User: The target is an acyl carrier protein from Actinomycetes: MSERVPTSTRDEVRQRILDWLGEELGDPHITGADNFLELGGHSMMAIELKTRIAREYGLSIGLADLFQRSISVAVARAEDGKATV

The starting binder is an antibody Fv: VH: DVQLQESGPSLVKPSQTLSLTCSVTGDTRSVRALSWIRKFPGNRLEYMGYVLYGGNAGYNPSLKSRISITRDTSKNQYYLDLNSVTTEDTATYYCANNALAYWGQGTLVTVSA VL: DIVLTQSPATLSVTPGNSVSLSCRASQSIFVALHWYQQKSHESPRLLIKYVTTLESGIPSRFSGSGSGTDFTLSINSVETEDFGMYFCQQNLIPLYTFGGGTKLEIK

Here is the predicted structure of the unmutated complex.
Amino acid sequence: MSERVPTSTRDEVRQRILDWLGEELGDPHITGADNFLELGGHSMMAIELKTRIAREYGLSIGLADLFQRSISVAVARAEDGKATV
Amino acid sequence: DVQLQESGPSLVKPSQTLSLTCSVTGDTRSVRALSWIRKFPGNRLEYMGYVLYGGNAGYNPSLKSRISITRDTSKNQYYLDLNSVTTEDTATYYCANNALAYWGQGTLVTVSA
Amino acid sequence: DIVLTQSPATLSVTPGNSVSLSCRASQSIFVALHWYQQKSHESPRLLIKYVTTLESGIPSRFSGSGSGTDFTLSINSVETEDFGMYFCQQNLIPLYTFGGGTKLEIK
Repeated sequence: MSERVPTSTRDEVRQRILDWLGEELGDPHITGADNFLELGGHSMMAIELKTRIAREYGLSIGLADLFQRSISVAVARAEDGKATV
Repeated sequence: DVQLQESGPSLVKPSQTLSLTCSVTGDTRSVRALSWIRKFPGNRLEYMGYVLYGGNAGYNPSLKSRISITRDTSKNQYYLDLNSVTTEDTATYYCANNALAYWGQGTLVTVSA
Repeated sequence: DIVLTQSPATLSVTPGNSVSLSCRASQSIFVALHWYQQKSHESPRLLIKYVTTLESGIPSRFSGSGSGTDFTLSINSVETEDFGMYFCQQNLIPLYTFGGGTKLEIK
């Protein structure tokens, strides 16, 4: 069953995403205020990121949020528990 | 809002290097990765390549030996160099952000003797 | 390379009628398919992103459908300002590619 994801875990997820994107995109100055697509992300990266975060933290990030909003907002809006199909 | 604008020569001779600049103004953080695209006289669009904030670039294999895409972060400018041009490189050249949502106005470059 | 094939190459229509434009991908691109309009002497204009999402400011007479390899742009009740070139584009992985385009012209 789904587990409740605490706020401190969302802070950890956000930082994990920033570190990963910084490494993958070669951009050491990424912040939670940045947008995934504007940084140079593409659709396959987004799918991988969503899959990894859902598996590792039980948090389902919306792809639309990732494309249209800041990273911080996308993490804050992510749904607890495993993604439904 | 963000604005992109291409600049450079409109006429280049065969075998020379085509050099263009894309200047980004306004919300420059929305363009941390920059793409170059060109449109040939027959209305065919070709994605030429990109450069990321840290300087890593990727190029269309058809252009790989001739193309270089770079940037100067202090000037918010991005550069396209295409070496050894021929008349087949005559096209309108555009810069755009990674999402391809913001485009410059385009600059027509004619390669002719 | 992911090849995008658009059909028809040219589509003639009387204003007020509806049309559909096709884009087919050489391999599955899931929903990483976007539509652009380009009028003479203008830059490409993003119409629809990720198959179905209208870009801000785009009239609701434009819509998109499909997934995987087969995609359609529909224009309900074509208006005179809609004439021009239409391109599909994929952003599944770099390097992005464009379709060959469909010219929408007045009948």

Where do they meet?

Model: All structures and binding outcomes here are computed, not measured. The heavy chain covers target L25 through G41, a stretch that includes acidic D27, D34 and E38. The light chain meets target H42, S43, M44 and F67. Numbering is sequential along each chain.

User: The first step makes heavy-chain Y53→W and N98→D. Does this variant bind worse than the start?

Model: Yes, it is predicted to be far worse. In the start, heavy-chain Y53 in CDR-H2 rests against target D27 and H29, and heavy-chain N98 in CDR-H3 hydrogen-bonds to the backbone of target L37 and G41. The variant has no reliable placement, but aspartate's inability to donate hydrogen bonds may contribute. The start remains the incumbent.

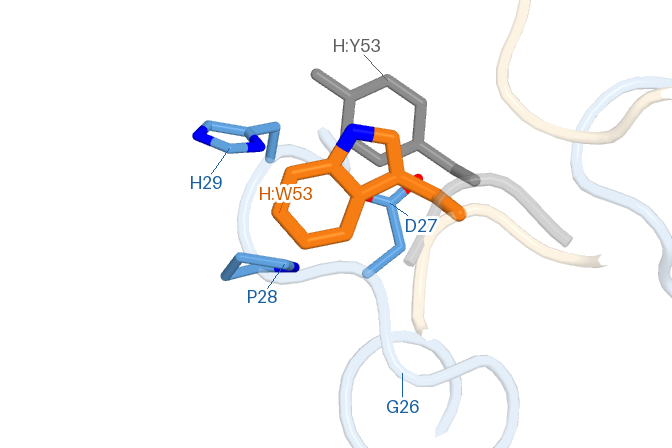
Heavy-chain Y53→W beside target G26 through H29, with the old side chain gray, the new one orange and target residues blue. Each close-up shows one of several predicted models, with close polar atoms joined by dashes; the text follows the consensus of the predictions, so the two can differ.

User: What do heavy-chain R32→H, A33→V and L52→T do to the interaction?

Model: They loosen it in the prediction. In CDR-H1, heavy-chain H32 replaces a salt bridge to target D27 with hydrogen bonds to D27 and D34, while heavy-chain V33 stays marginal. Heavy-chain T52 only grazes target L25, which leucine covers. The binder shifts, and heavy-chain R29 loses its bridge to target D34, so weaker charge pairing is a plausible cause.

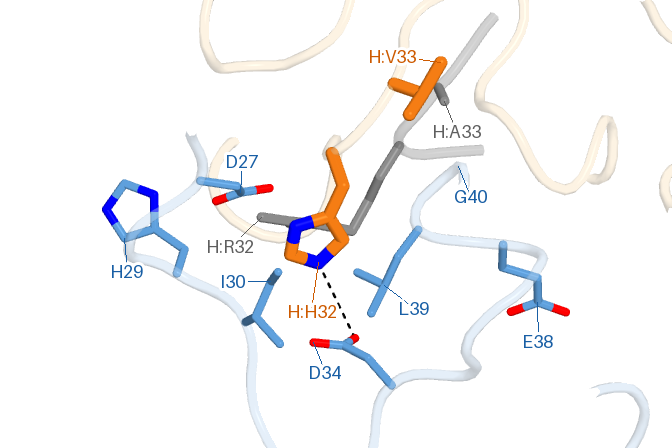
Heavy-chain R32→H and A33→V near target D27, D34, E38 and L39.

User: Are heavy-chain L52→T and A99→G with light-chain Y96→Q an improvement or a regression?

Model: A large predicted regression. Heavy-chain T52 trades nonpolar contact with target L25 for a hydrogen bond to its backbone, heavy-chain G99 gives up target L37, and light-chain Q96 in CDR-L3 leaves target H42. Some light-chain hydrogen bonds to target S43 also go. Uncovering the target's leucines may be costly, though no substitution is isolated.

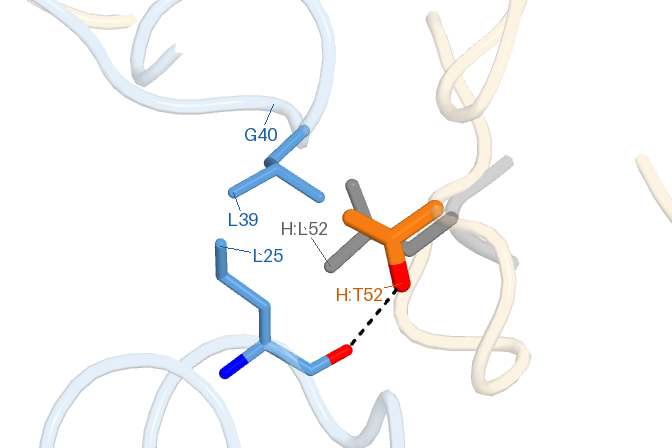
Heavy-chain L52→T near target L25, L39 and G40.

User: Is the variant with light-chain Y50→H, T52→S and P94→A worse at binding than the incumbent?

Model: No, it is predicted to be better, and all three carry forward. In CDR-L2, light-chain H50 stays against target F67 but lacks tyrosine's hydrogen bond to target S43, while light-chain 52 makes no lasting contact either way. Light-chain A94 touches target H42 less than proline does. These thinner contacts do not explain the gain.

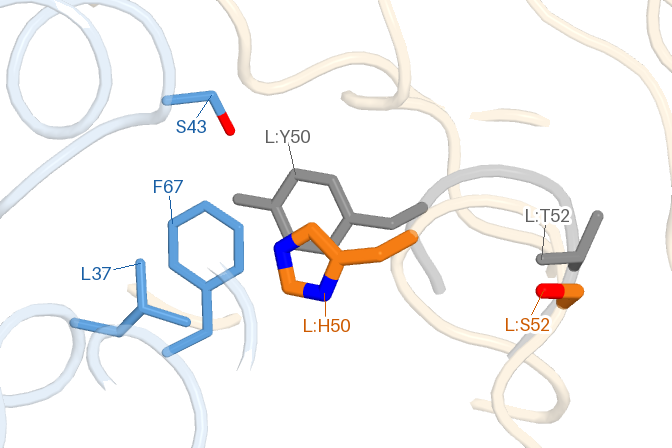
Light-chain Y50→H and T52→S with target L37, S43 and F67.

User: What do heavy-chain R32→L and light-chain L92→A do to the interaction?

Model: They are predicted to loosen it greatly. In the incumbent, heavy-chain R32 pairs with target D27 and lies against L39, while light-chain L92 leans on target M44. The variant's position is uncertain, but leucine cannot form the salt bridge and alanine offers methionine little surface, so either loss could matter.

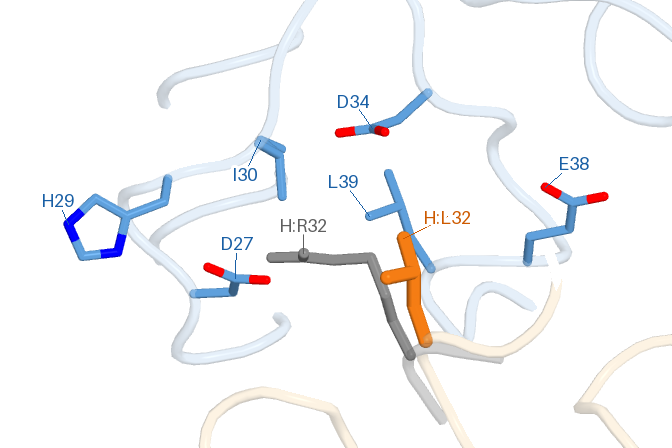
Heavy-chain R32→L near target D27, D34, E38 and L39.

User: Is heavy-chain Y53→K with light-chain L92→H an improvement or a regression?

Model: A computed regression. Heavy-chain K53 only brushes target D27, where tyrosine makes firm contact, so a nearby positive charge does not guarantee a salt bridge. Light-chain H92 keeps leucine's contacts and adds a hydrogen bond to target S43, but light-chain N91 loses one there. Contacts with target L37 and H42 fade elsewhere, perhaps outweighing a new bridge from heavy-chain R32 to target D34.

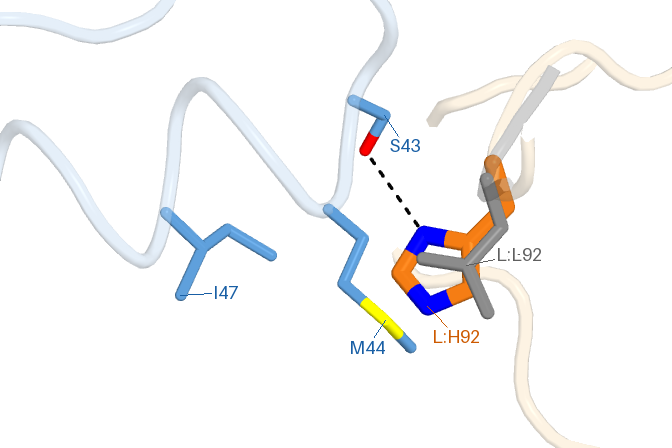
Light-chain L92→H beside target S43, M44 and I47.

User: Do heavy-chain S30→Y and R32→N with light-chain A94→L make binding worse?

Model: Yes, far worse in the prediction. Heavy-chain S30 and light-chain A94 only skim target E38 and H42 respectively, and both become bulky, while heavy-chain 32 loses the charge that pairs with target D27. No dependable arrangement emerges, so crowding and lost charge are only possible explanations.

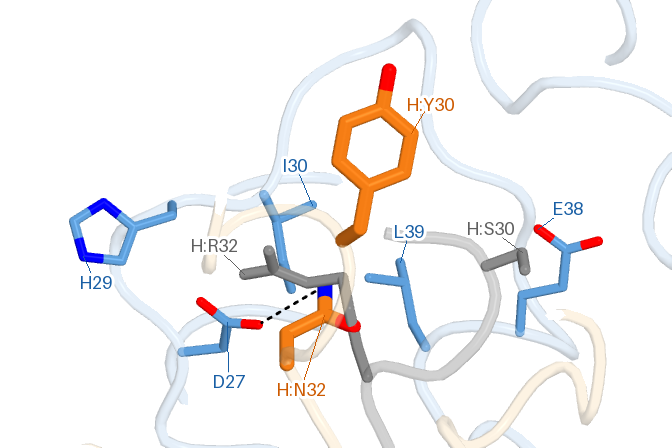
Heavy-chain R32→N and S30→Y near target D27, H29, E38 and L39.

User: What do heavy-chain S30→R and light-chain L92→F do to the interaction?

Model: Nothing notable; the modelled interaction holds, and the incumbent stays. Heavy-chain R30 turns a faint contact with target E38 into a salt bridge. Light-chain F92 holds target M44 as leucine does, but loses its backbone hydrogen bond to target H42. Other light-chain contacts with target H42 and S43 also drop away, so gains and losses may cancel.

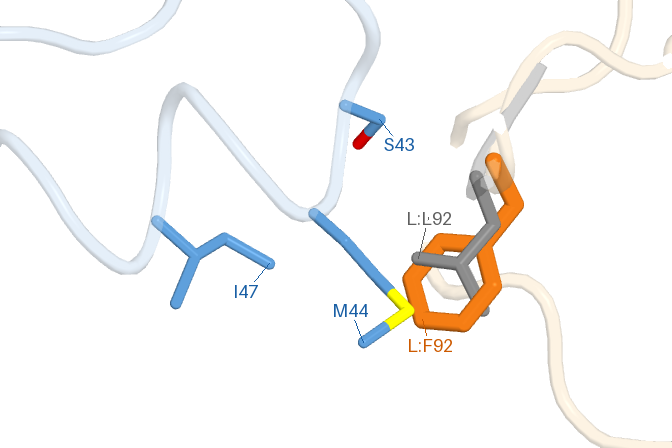
Light-chain L92→F beside target S43, M44 and I47.

User: Are light-chain N91→S and I93→V an improvement or a regression?

Model: Neither; predicted binding is on par, and they are not kept. Light-chain S91 lacks asparagine's side-chain hydrogen bond to target S43 but holds that residue through its backbone, which may compensate. Light-chain 93 is peripheral with either side chain.

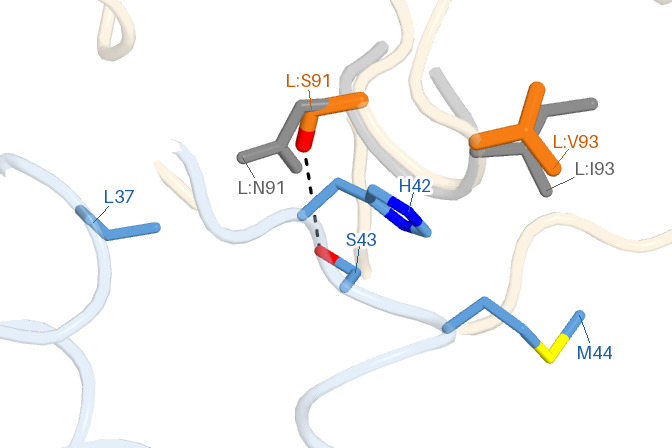
Light-chain N91→S and I93→V near target H42, S43 and M44.

User: Does heavy-chain N98→Y with light-chain F30→V bind worse than the incumbent?

Model: Yes, it is expected to be far worse. Heavy-chain Y98 lies against target G40 and G41 without asparagine's hydrogen bonds to the target backbone. In CDR-L1, light-chain V30 no longer reaches target I47 as phenylalanine does. Losing a polar anchor and a hydrophobic contact together probably explains the drop.

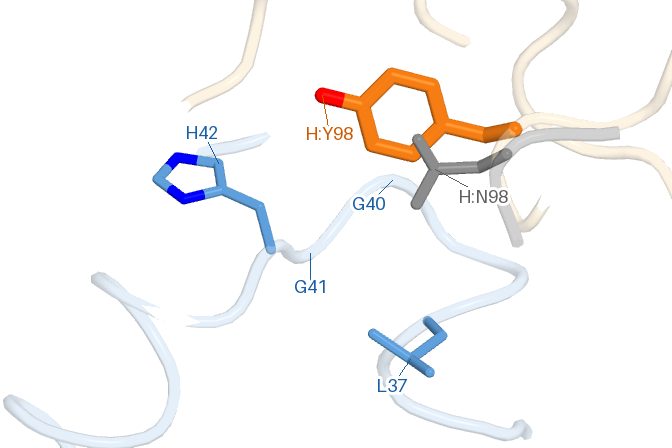
Heavy-chain N98→Y beside target L37, G40, G41 and H42.

User: What do heavy-chain R29→Y, A33→L and Y53→E do to the interaction?

Model: They loosen it sharply in the prediction. Tyrosine cannot reproduce the salt bridge from heavy-chain R29 to target D34. Heavy-chain L33 adds bulk where alanine skims target E38 through G40, and heavy-chain E53 puts an acid where tyrosine meets target D27. Repulsion and crowding are plausible, but the variant cannot be placed with confidence.

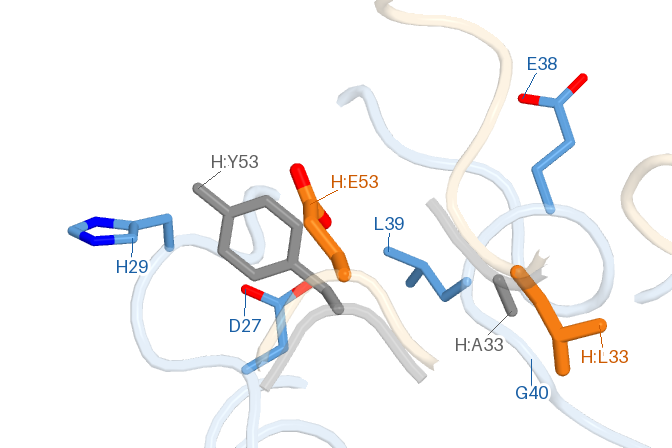
Heavy-chain A33→L and Y53→E, overlaid on the earlier design's pose, near target D27, H29 and E38 through G40.

User: Are light-chain V51→T and N91→D an improvement or a regression?

Model: A predicted improvement, and both join the incumbent. Light-chain D91 keeps asparagine's backbone and side-chain hydrogen bonds to target S43, while light-chain 51 has no stable contact before or after. A carboxylate may accept a stronger hydrogen bond than an amide, though an indirect effect of the threonine cannot be excluded.

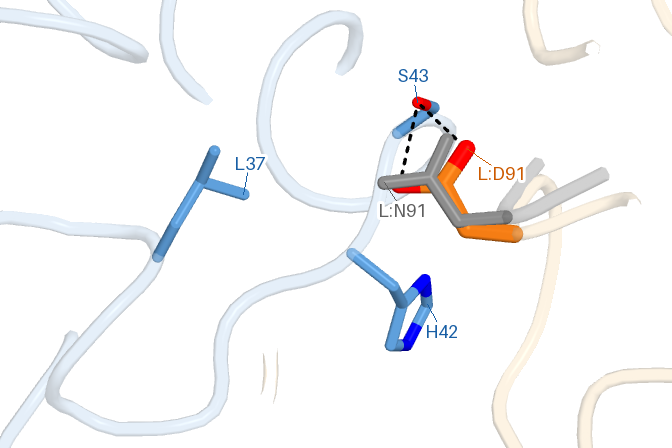
Light-chain N91→D beside target L37, H42 and S43.

User: Is binding worse with heavy-chain A33→H, L52→E and G54→T?

Model: Yes, the computed binding is far worse. Heavy-chain H33 and T54 make closer contact with target G40 and G26 respectively, but heavy-chain E52 largely releases target L25. Heavy-chain R32 loses its backbone bond to target E38, and heavy-chain A99 leaves target L37. The added contacts seem a poor trade for those with the target's leucines.

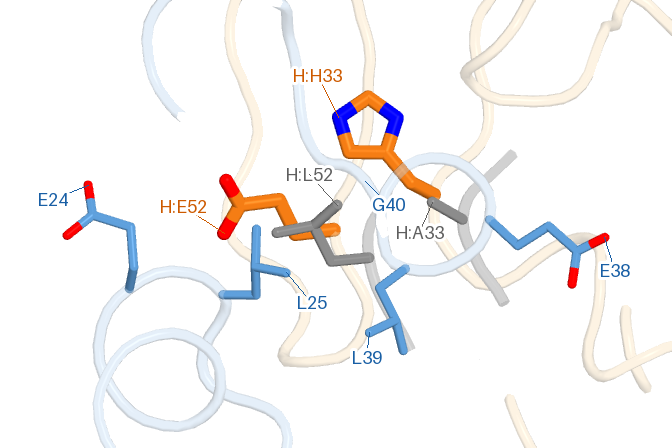
Heavy-chain A33→H and L52→E near target E24, L25 and E38 through G40.

User: What do heavy-chain S30→G and Y53→F with light-chain D91→N do to the interaction?

Model: They loosen the modelled interaction. Heavy-chain 30 still skims target E38, heavy-chain 53 still meets target D27, and light-chain 91 still bonds to target S43, so the contacts give no explanation. The result fits a preference for aspartate at light-chain 91 without isolating it.

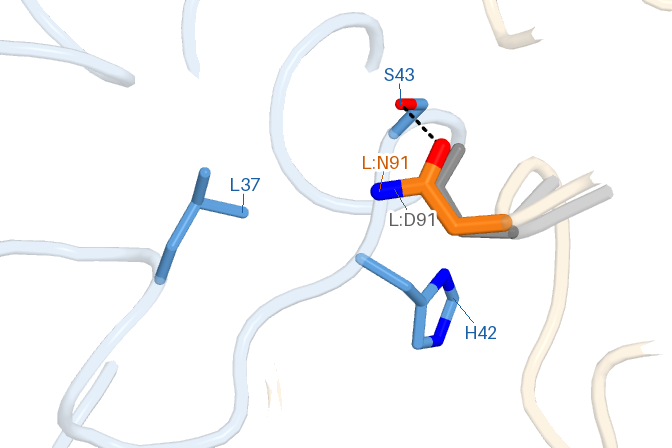
Light-chain D91→N beside target L37, H42 and S43.

User: Are light-chain D91→T and A94→L an improvement or a regression?

Model: A large regression in predicted binding. Light-chain T91 holds target S43 through its backbone alone, without aspartate's side-chain bond. Light-chain L94 presses against target H42, which alanine hardly reaches. The missing carboxylate, the extra bulk or both may be responsible.

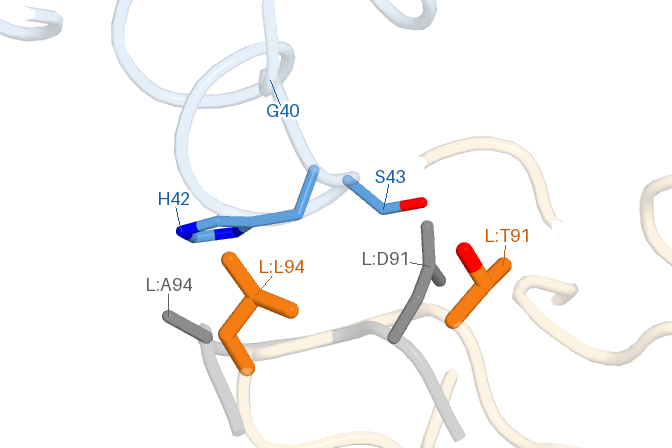
Light-chain D91→T and A94→L near target G40, H42 and S43.

User: Does heavy-chain Y53→G with light-chain Y96→K bind worse than the incumbent?

Model: No, it is predicted to bind better, and both are kept. Heavy-chain G53 gives up most of tyrosine's contact with target D27, and light-chain K96 loses a faint touch on target G41 and H42. Heavy-chain R32 also releases target E38 and L39. These losses do not explain the gain; glycine might relax the loop, or lysine might complement the target's acidic surface from a distance.

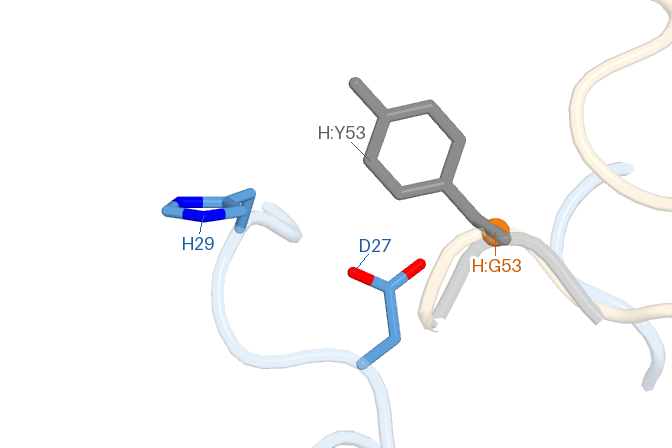
Heavy-chain Y53→G beside target D27 and H29.

User: Which design is best overall?

Model: That incumbent, which is predicted to bind far better than the start. It carries heavy-chain Y53→G and light-chain Y50→H, V51→T, T52→S, N91→D, P94→A and Y96→K: VH: DVQLQESGPSLVKPSQTLSLTCSVTGDTRSVRALSWIRKFPGNRLEYMGYVLGGGNAGYNPSLKSRISITRDTSKNQYYLDLNSVTTEDTATYYCANNALAYWGQGTLVTVSA VL: DIVLTQSPATLSVTPGNSVSLSCRASQSIFVALHWYQQKSHESPRLLIKHTSTLESGIPSRFSGSGSGTDFTLSINSVETEDFGMYFCQQDLIALKTFGGGTKLEIK

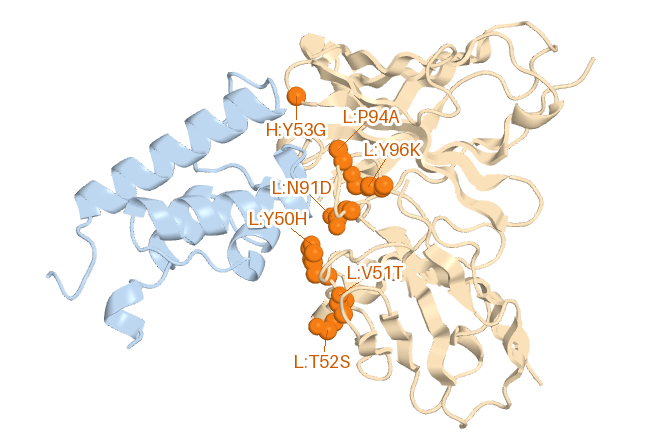
The whole final complex, with the target pale blue, the binder pale orange and side chains that differ from the start as orange spheres.

User: What does this target want from a binder?

Model: The predictions favor arginines at heavy-chain 29 and 32 to pair with target D34 and D27, and asparagine at heavy-chain 98 to bond to the backbone of target L37 and G41. Small heavy-chain A33 makes a backbone hydrogen bond with target E38, while nonpolar heavy-chain L52 and A99 cover target L25 and L37.

They also favor aspartate at light-chain 91 for target S43, a large hydrophobic residue at light-chain 92 for target M44, and rings at light-chain 30 and 50, the first against target I47 and L63, the second against target F67. Small residues appear to suit heavy-chain 53 and light-chain 94.

Because the substitutions come in groups, each preference is an inference. Together, the predictions argue against removing those arginines, replacing heavy-chain N98, making heavy-chain 52 polar, enlarging heavy-chain 33 or putting leucine at light-chain 94. An added contact alone is no sign of better predicted binding.